# Antibody variants against UPF0145 protein C0V82_15700

The binder, an antibody Fv, covers the end of a helix, several neighboring strands and the C-terminal tail of UPF0145 protein C0V82_15700. This surface mixes small hydrophobic side chains with arginines and glutamates.

Target: MILSTLENPAGYRVVRHVGLVQGSTVRSKHVGRDIMAGLKEIVGGELRGYTELLNEAREEATSRMRAAAEELGANAIISIRYGTANIGSGAAEVLAYGTAVEIVAEQAAS

Starting Fv: VH: QVQLVQSGAEVKKPGASVKVSCKAFGYTFTDDQIHWVRQAPGQGLEWVGWILPSRGFTNYAQKFQGRVTMTRDTSISTAYMELSRLRSDDTAVYYCARVNEDTMGADIWGQGTMVTVSS VL: DIQMTQSPSSVSASVGDRVTIACRASESIDDTLNWYQQRPGKAPQLLIYATDYLHSGVPSRFSGSGSGTDFTLTINSLQPEDFATYYCQQRNSVPYTFGGGTKLEIK

Computed backbone of the complex, before any changes:
């Protein structure tokens, strides 16, 4: 599966529009706080635990978005964007979305 | 060598089920869709459906919805197609094919499995 | 479902001839058309994907063209191994339907 923030991935031609796909992860703010407290002690005050938590959240949102595109039979997602939102007290969303498409590798036309 | 090897010919009675296997060699089985296509004797090609081995996602032609089940076992790089409630017009050669994700073309085909449905 | 109509259903030609096979879709499929060759008793083989891209190892005497609803496969300077049945397939929407086939026979 090709993932791109571009509308036209280099070296490929978009041949079919499949549809909007998205994936999200909802995280408790308390889980991030507990992780950071432990890692902060080890790292001398660096907030590396929050970096890892955010990376995991984005990876999971991306994985869910990719699965949605795979279920539709697409081989690529273009125009990928990420977002975040607070959802009530103590939780936050990480969202990934994009356009599922079918692409082919470019070559000289026959 | 990249290839797909299918199970042997089957003879079935109407109302039975058949399960055809398709074993992949020489490529990463999980990365590309496996499509199933059938060909009745002396007739053209008919698309049955696809499975994505990594996720188990499937898509079936509406004509077969409710009678076909596509599965896989990634530990032995094998896809399966099961067709139930067989009738005489299900007599065909059943092919599995890998669809290449860079071209979306079926570039590797199994040898075919003849399924004969007769009373 | 998208219907794919091939014409002619059969054609007789000699080695060295140029042959053109037509494929028409019942609605626009943009350029999501593949061509397959099937020799008697054999599985199909991919010739062309995305209307006009030759699959690896396919001789340059094969070419494809078209868009939307009307597509052609052209074989320049027929060779003995080209006598087979040819199928188009659309990939615009499920089910990915095939044309009825065109049998190319030696004259």
């Amino acid at each position: 599966m090709i993932l791109s923030t571009l509308e036209n991935p280099a070296g490929y031609r978009v041949v079919r529009h499949v549809g909007l796909v998205q994936g999200s992860t909802v995280r408790s703010k308390h889980v991030g706080r507990d992780i950071m407290a432990g890692l902060k002690e080890i790292v001398g005050g660096e907030l590396r635990g929050y970096t890892e938590l955010l990376n995991e959240a984005r990876e999971e949102a991306t994985s869910r978005m990719r699965a949605a595109a795979e279920e539709l039979g697409a081989n690529a997602i273009i125009s990928i964007r990420y977002g975040t939102a607070n959802i009530g007290s103590g939780a936050a969303e990480v969202l990934a979305y994009g356009t599922a498409v079918e692409i082919v590798a470019e070559q000289a036309a026959s | 060598q990249v290839q797909l090897v299918q199970s042997g010919a089957e003879v079935k009675k109407p109302g039975a089920s058949v399960k055809v296997s398709c074993k992949a060699f020489g490529y990463t089985f999980t990365d590309d869709q496996i499509h199933w296509v059938r060909q009745a004797p002396g007739q053209g090609l008919e698309w049955v459906g696809w499975i994505l081995p990594s996720r188990g996602f499937t898509n079936y032609a509406q004509k077969f919805q409710g009678r076909v089940t596509m599965t896989r076992d990634t530990s032995i790089s094998t896809a399966y197609m099961e067709l139930s409630r067989l009738r005489s017009d299900d007599t065909a050669v059943y092919y599995c094919a890998r669809v290449n994700e860079d071209t979306m073309g079926a570039d590797i085909w199994g040898q075919g499995t003849m399924v004969t449905v007769s009373s | 479902d998208i219907q794919m109509t091939q014409s002619p259903s059969s054609v007789s030609a000699s080695v060295g001839d140029r042959v053109t096979i037509a494929c028409r879709a019942s609605e626009s499929i943009d350029d999501t058309l593949n061509w397959y060759q099937q020799r008697p008793g054999k599985a199909p083989q991919l010739l062309i994907y995305a209307t006009d891209y030759l699959h690896s190892g396919v001789p340059s005497r094969f070419s494809g063209s078209g868009s939307g609803t009307d597509f052609t496969l052209t074989i320049n300077s027929l060779q003995p191994e080209d006598f087979a049945t040819y199928y188009c397939q659309q990939r615009n929407s499920v089910p990915y339907t095939f044309g009825g086939g065109t049998k190319l026979e030696i004259k």

None of these binders has been made or assayed, so structures and outcomes alike are predictions. Numbering is sequential along each chain. Binder residues are marked heavy or light, and all others are the target's. Each variant is built from and compared with the reference, the best design so far.

## Variant 1

Heavy methionine 104 goes to valine and light tyrosine 53 to tryptophan. The methionine lies against Asn75 and Glu102, the tyrosine against Arg13, Val104, Glu106, Gln107 and Ala109. In a word, the prediction is worse. No reliable pose emerges, so the cause is unclear.

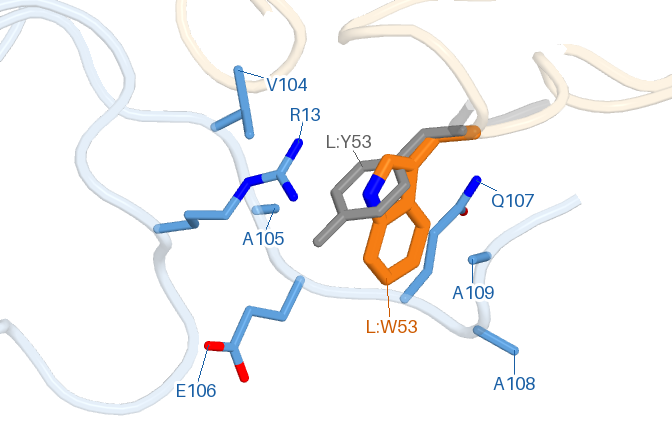
Light tyrosine 53 (gray) to tryptophan (orange), overlaid on the reference pose, with target residues including Arg13, Val104 and Gln107 in blue. These views use one predicted model apiece and draw its polar contacts as dashes; a bond that most other predictions lack is treated as absent in the text.

## Variant 2

Heavy arginine 55, touching Ala67, goes to tyrosine, and heavy methionine 104, against Asn75 and Glu102, to arginine. The substitutions reduce predicted affinity. The new contacts are uncertain, though arginine may fit poorly in the methionine's space.

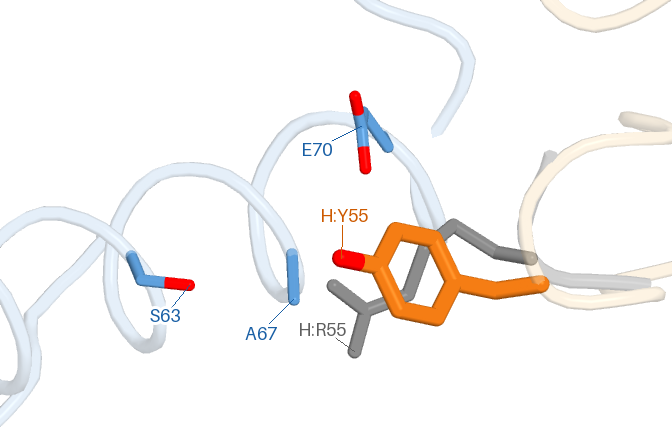
Heavy arginine 55 to tyrosine, overlaid on the reference pose near Ala67 and Glu70.

## Variant 3

Light tyrosine 49, resting on Val104, goes to lysine, and light arginine 91 to aspartate. That arginine forms a salt bridge with Glu102, and its backbone hydrogen-bonds to Arg16. Modelling places the pair below the reference. The pose is unresolved, but aspartate would plausibly repel Glu102.

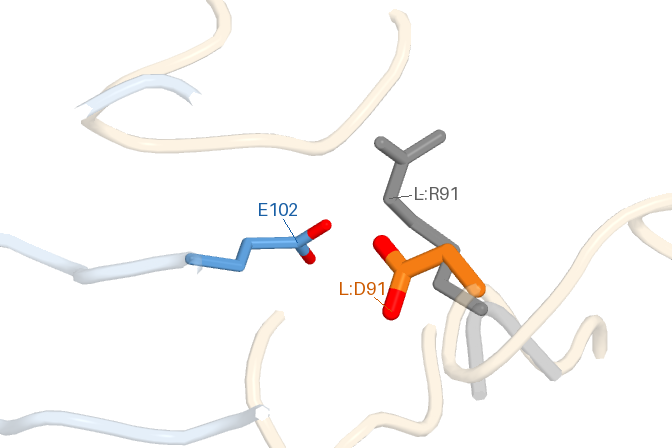
Light arginine 91 to aspartate, overlaid on the reference pose beside Glu102.

## Variant 4

Heavy arginine 55, on Ala67, goes to phenylalanine, and heavy methionine 104, on Asn75 and Glu102, to lysine. The computed effect on binding is unfavorable. There is no dependable structure, and either mutation could be responsible.

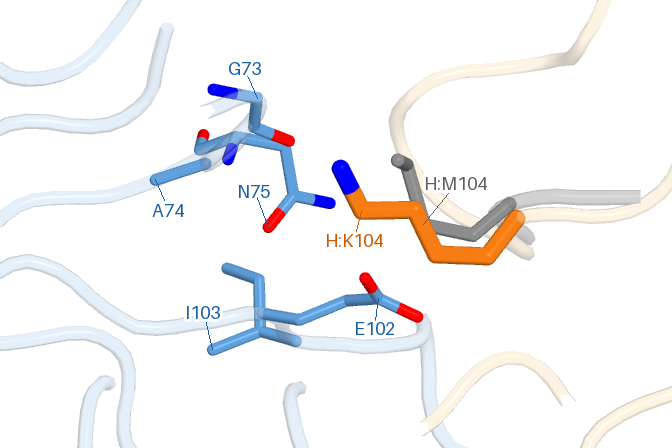
Heavy methionine 104 to lysine, overlaid on the reference pose near Asn75 and Glu102.

## Variant 5

Light aspartate 30, which grazes Val15, goes to arginine, and light tyrosine 96, hydrogen-bonded to Arg16, to phenylalanine. This variant is the weaker predicted binder. Its placement is uncertain, but I suspect added positive charge near Arg16 is unwelcome.

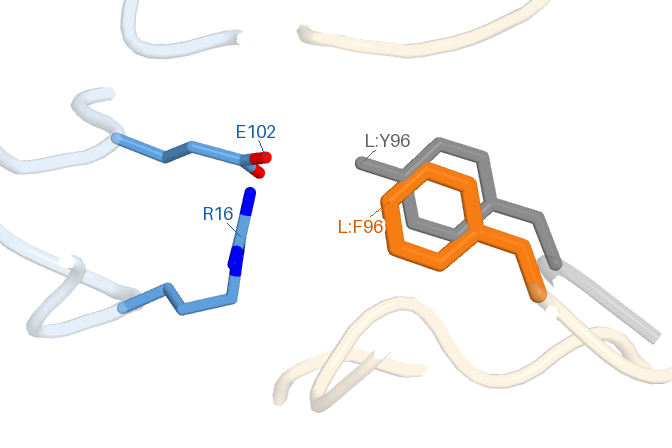
Light tyrosine 96 to phenylalanine, with Arg16 and Glu102.

## Variant 6

Light threonine 32, against Val15 and Arg16, goes to tyrosine, and light tyrosine 49, against Val104, to leucine. I'd sum up the prediction as worse. Without a trustworthy pose, crowding by the new ring is only a guess.

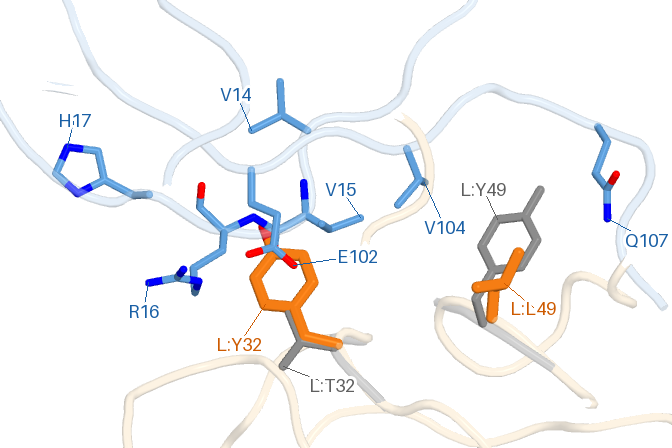
Light threonine 32 to tyrosine and light tyrosine 49 to leucine, overlaid on the reference pose near Val15, Arg16 and Val104.

## Variant 7

Heavy methionine 104, contacting Asn75 and Glu102, goes to proline, and light tyrosine 53, spanning Arg13, Val104 and the tail, to leucine. Together they lower expected affinity. The geometry is unsettled, but proline may distort CDR-H3, and leucine offers less packing surface.

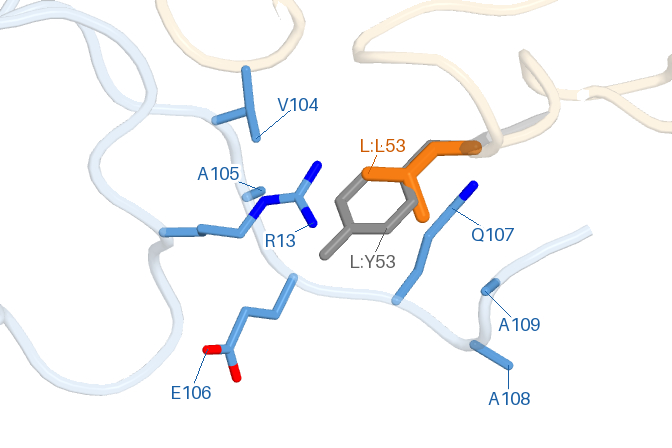
Light tyrosine 53 to leucine, overlaid on the reference pose near Arg13, Val104 and Gln107.

## Variant 8

Heavy tryptophan 50, covering Gly73, goes to arginine, and heavy arginine 55, touching Ala67, to glycine. The calculation ranks this below the reference. New contacts cannot be assigned, though both mutations could cost packing around the helix end.

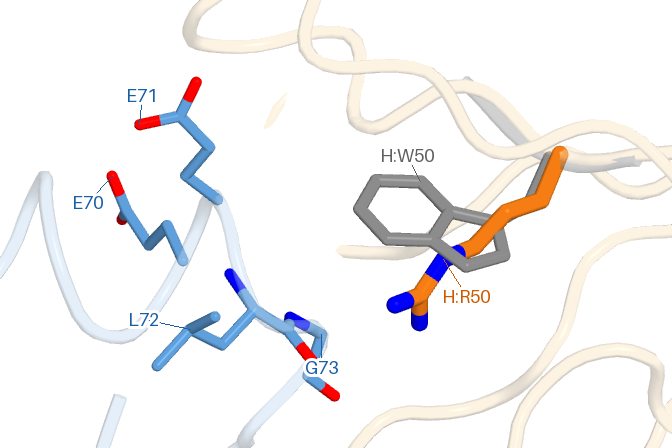
Heavy tryptophan 50 to arginine, overlaid on the reference pose near Glu71 and Gly73.

## Variant 9

Heavy methionine 104, beside Asn75 and Glu102, goes to glutamine, and light tyrosine 53, on Arg13, Val104 and the tail, to tryptophan. The predicted effect is unfavorable, with no firm pose. The tryptophan is shared with variant 1, but never appears alone, so blame stays open.

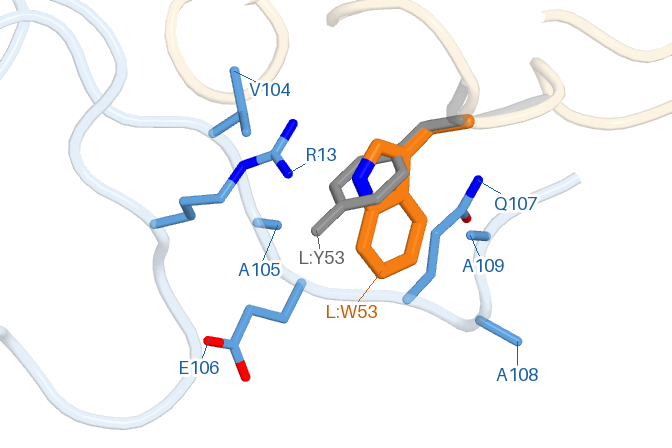
Light tyrosine 53 to tryptophan, overlaid on the reference pose near Arg13, Val104 and Glu106.

## Variant 10

Light tyrosine 49, on Val104, goes to tryptophan, and light tyrosine 96, bonded to Arg16, to histidine. The result is modelled as the weaker binder. Its contacts are too uncertain to explain why.

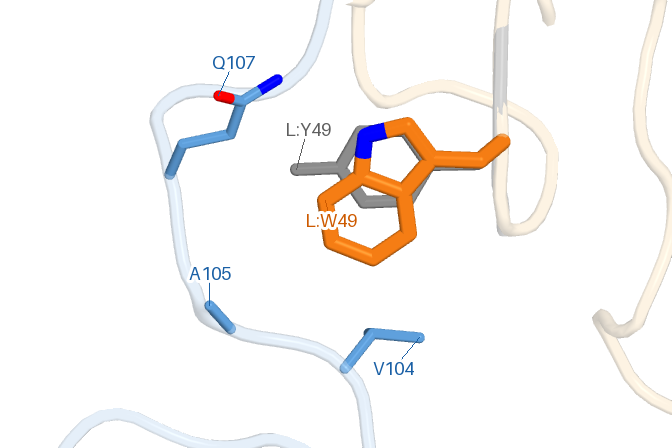
Light tyrosine 49 to tryptophan, overlaid on the reference pose near Val104 and Gln107.

## Variant 11

Heavy threonine 103 goes to isoleucine and light aspartate 30 to glutamate. The old residues only brush Val104 and Val15, respectively. In short, the prediction is far better, and this becomes the reference.

Light Glu30 lies against Arg16 and hydrogen-bonds to the His17 backbone, while heavy Ile103 still just grazes Val104. Light Asn92 gains contact with Arg16. Meanwhile light Thr32 leaves Val15, and hydrogen bonds from heavy Gln33 to Gly73 and heavy Asp102 to Tyr12 disappear. Glutamate's longer reach is a plausible explanation, although neither mutation is isolated.

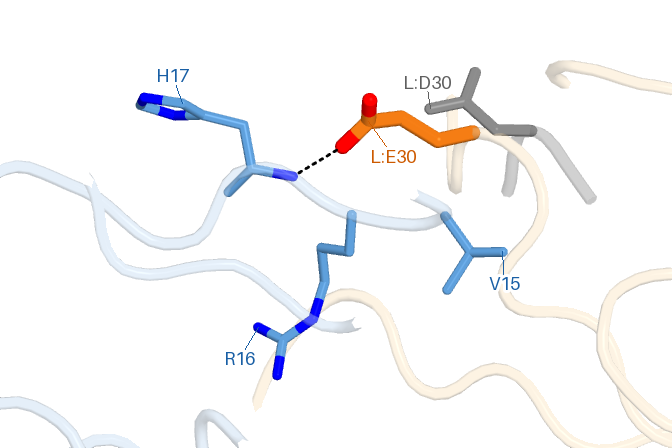
Light aspartate 30 to glutamate, with Val15, Arg16 and His17.

## Variant 12

Heavy glutamate 101, whose backbone bonds to Asn75, goes to tyrosine, and heavy isoleucine 103, skimming Val104, to methionine. The substitutions enhance predicted affinity, and both carry forward.

Heavy Tyr101 keeps the backbone bond and adds packing against Met1 and Asn75, while heavy Met103 hardly reaches Val104. The added packing may help, but its share is unknown.

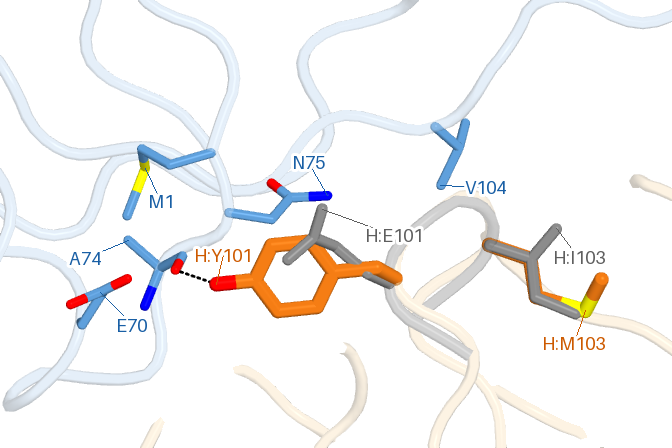
Heavy glutamate 101 to tyrosine and heavy isoleucine 103 to methionine, with Met1, Asn75 and Val104.

## Variant 13

Heavy arginine 55, now salt-bridged to Glu70, goes to lysine. Light tyrosine 96, now only brushing Arg16 and Glu102, goes to glutamine. Modelling puts this about level with the reference, which stays.

Heavy Lys55 rests on Glu70 and keeps the bridge, light Gln96 makes no consistent contact, and heavy Trp50 loses touch with Glu71. Conserving the charge and shedding marginal contacts probably changes little.

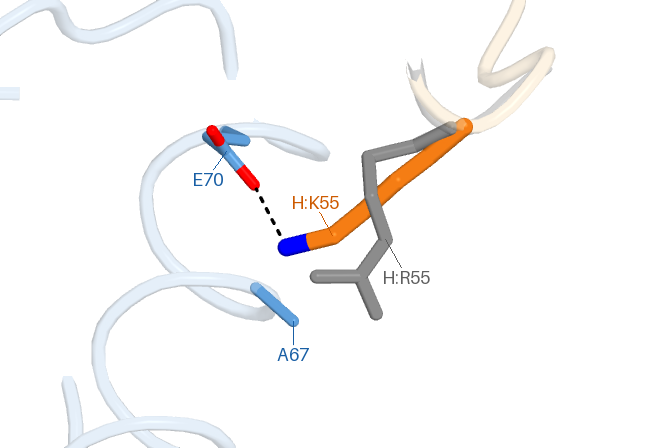
Heavy arginine 55 to lysine, with Ala67 and Glu70.

## Variant 14

Heavy asparagine 59, grazing Glu71, goes to arginine, and heavy tyrosine 101, against Met1 and Asn75, to lysine. The computed effect is favorable, making this the reference.

Heavy Arg59 hydrogen-bonds to the Glu71 backbone. Heavy Lys101 loses the ring's packing but retains the backbone bond to Asn75. Both add positive charge, which may suit the acidic helix end.

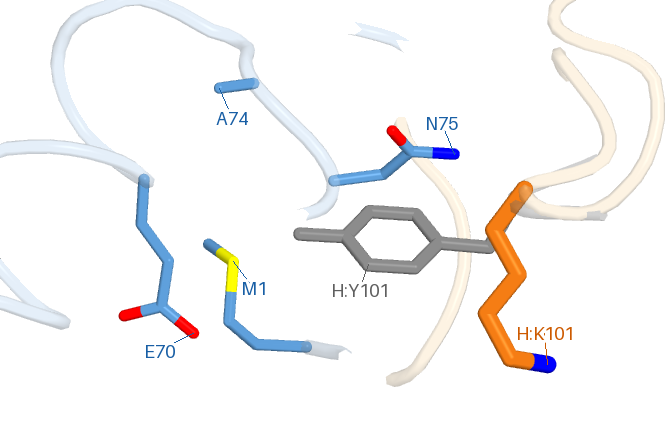
Heavy tyrosine 101 to lysine, with Met1, Glu70 and Asn75.

## Variant 15

Heavy aspartate 102, bonded backbone to backbone with Ala105, goes to phenylalanine, and light threonine 32, against Arg16, to tyrosine. This is predicted to be a far weaker binder, so the reference stands. No credible pose results. Large rings may crowd these sites, consistent with variant 6, which also carries light Tyr32.

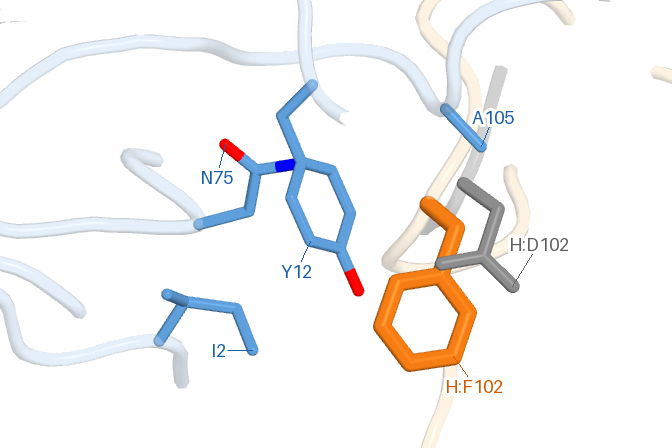
Heavy aspartate 102 to phenylalanine, overlaid on the reference pose near Tyr12, Asn75 and Ala105.

## What the target wants

Variant 14 is the overall best, predicted to bind far better than the start. It carries heavy Arg59, Lys101 and Met103, plus light Glu30.

Final Fv: VH: QVQLVQSGAEVKKPGASVKVSCKAFGYTFTDDQIHWVRQAPGQGLEWVGWILPSRGFTRYAQKFQGRVTMTRDTSISTAYMELSRLRSDDTAVYYCARVNKDMMGADIWGQGTMVTVSS VL: DIQMTQSPSSVSASVGDRVTIACRASESIEDTLNWYQQRPGKAPQLLIYATDYLHSGVPSRFSGSGSGTDFTLTINSLQPEDFATYYCQQRNSVPYTFGGGTKLEIK

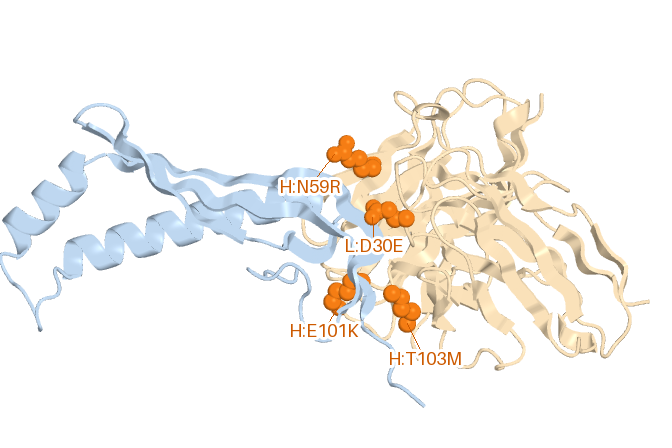
The final complex, with the target pale blue, the binder pale orange and side chains that differ from the start as orange spheres.

The predictions favor complementary charge: acidic light Glu30, Asp31 and Asp52 facing the target's Arg13 and Arg16, light Arg91 facing Glu102, and arginine or lysine at heavy 55 facing Glu70. Long side chains at light 30 and heavy 59 also reach the target's backbone.

They favor keeping the aromatics heavy Trp50 and Phe57 around the helix end, light Tyr49 and Tyr53 over Val104, and flexible, nonpolar heavy Met104 against Asn75. Heavy 101 bonds through its backbone and accepts quite different side chains.

They disfavor charge reversal at light 30 or 91, bulky rings at light 32 or heavy 102, and replacing heavy Met104 or the tyrosines over Val104. Each caution rests on paired mutations, so individual contributions remain inferences.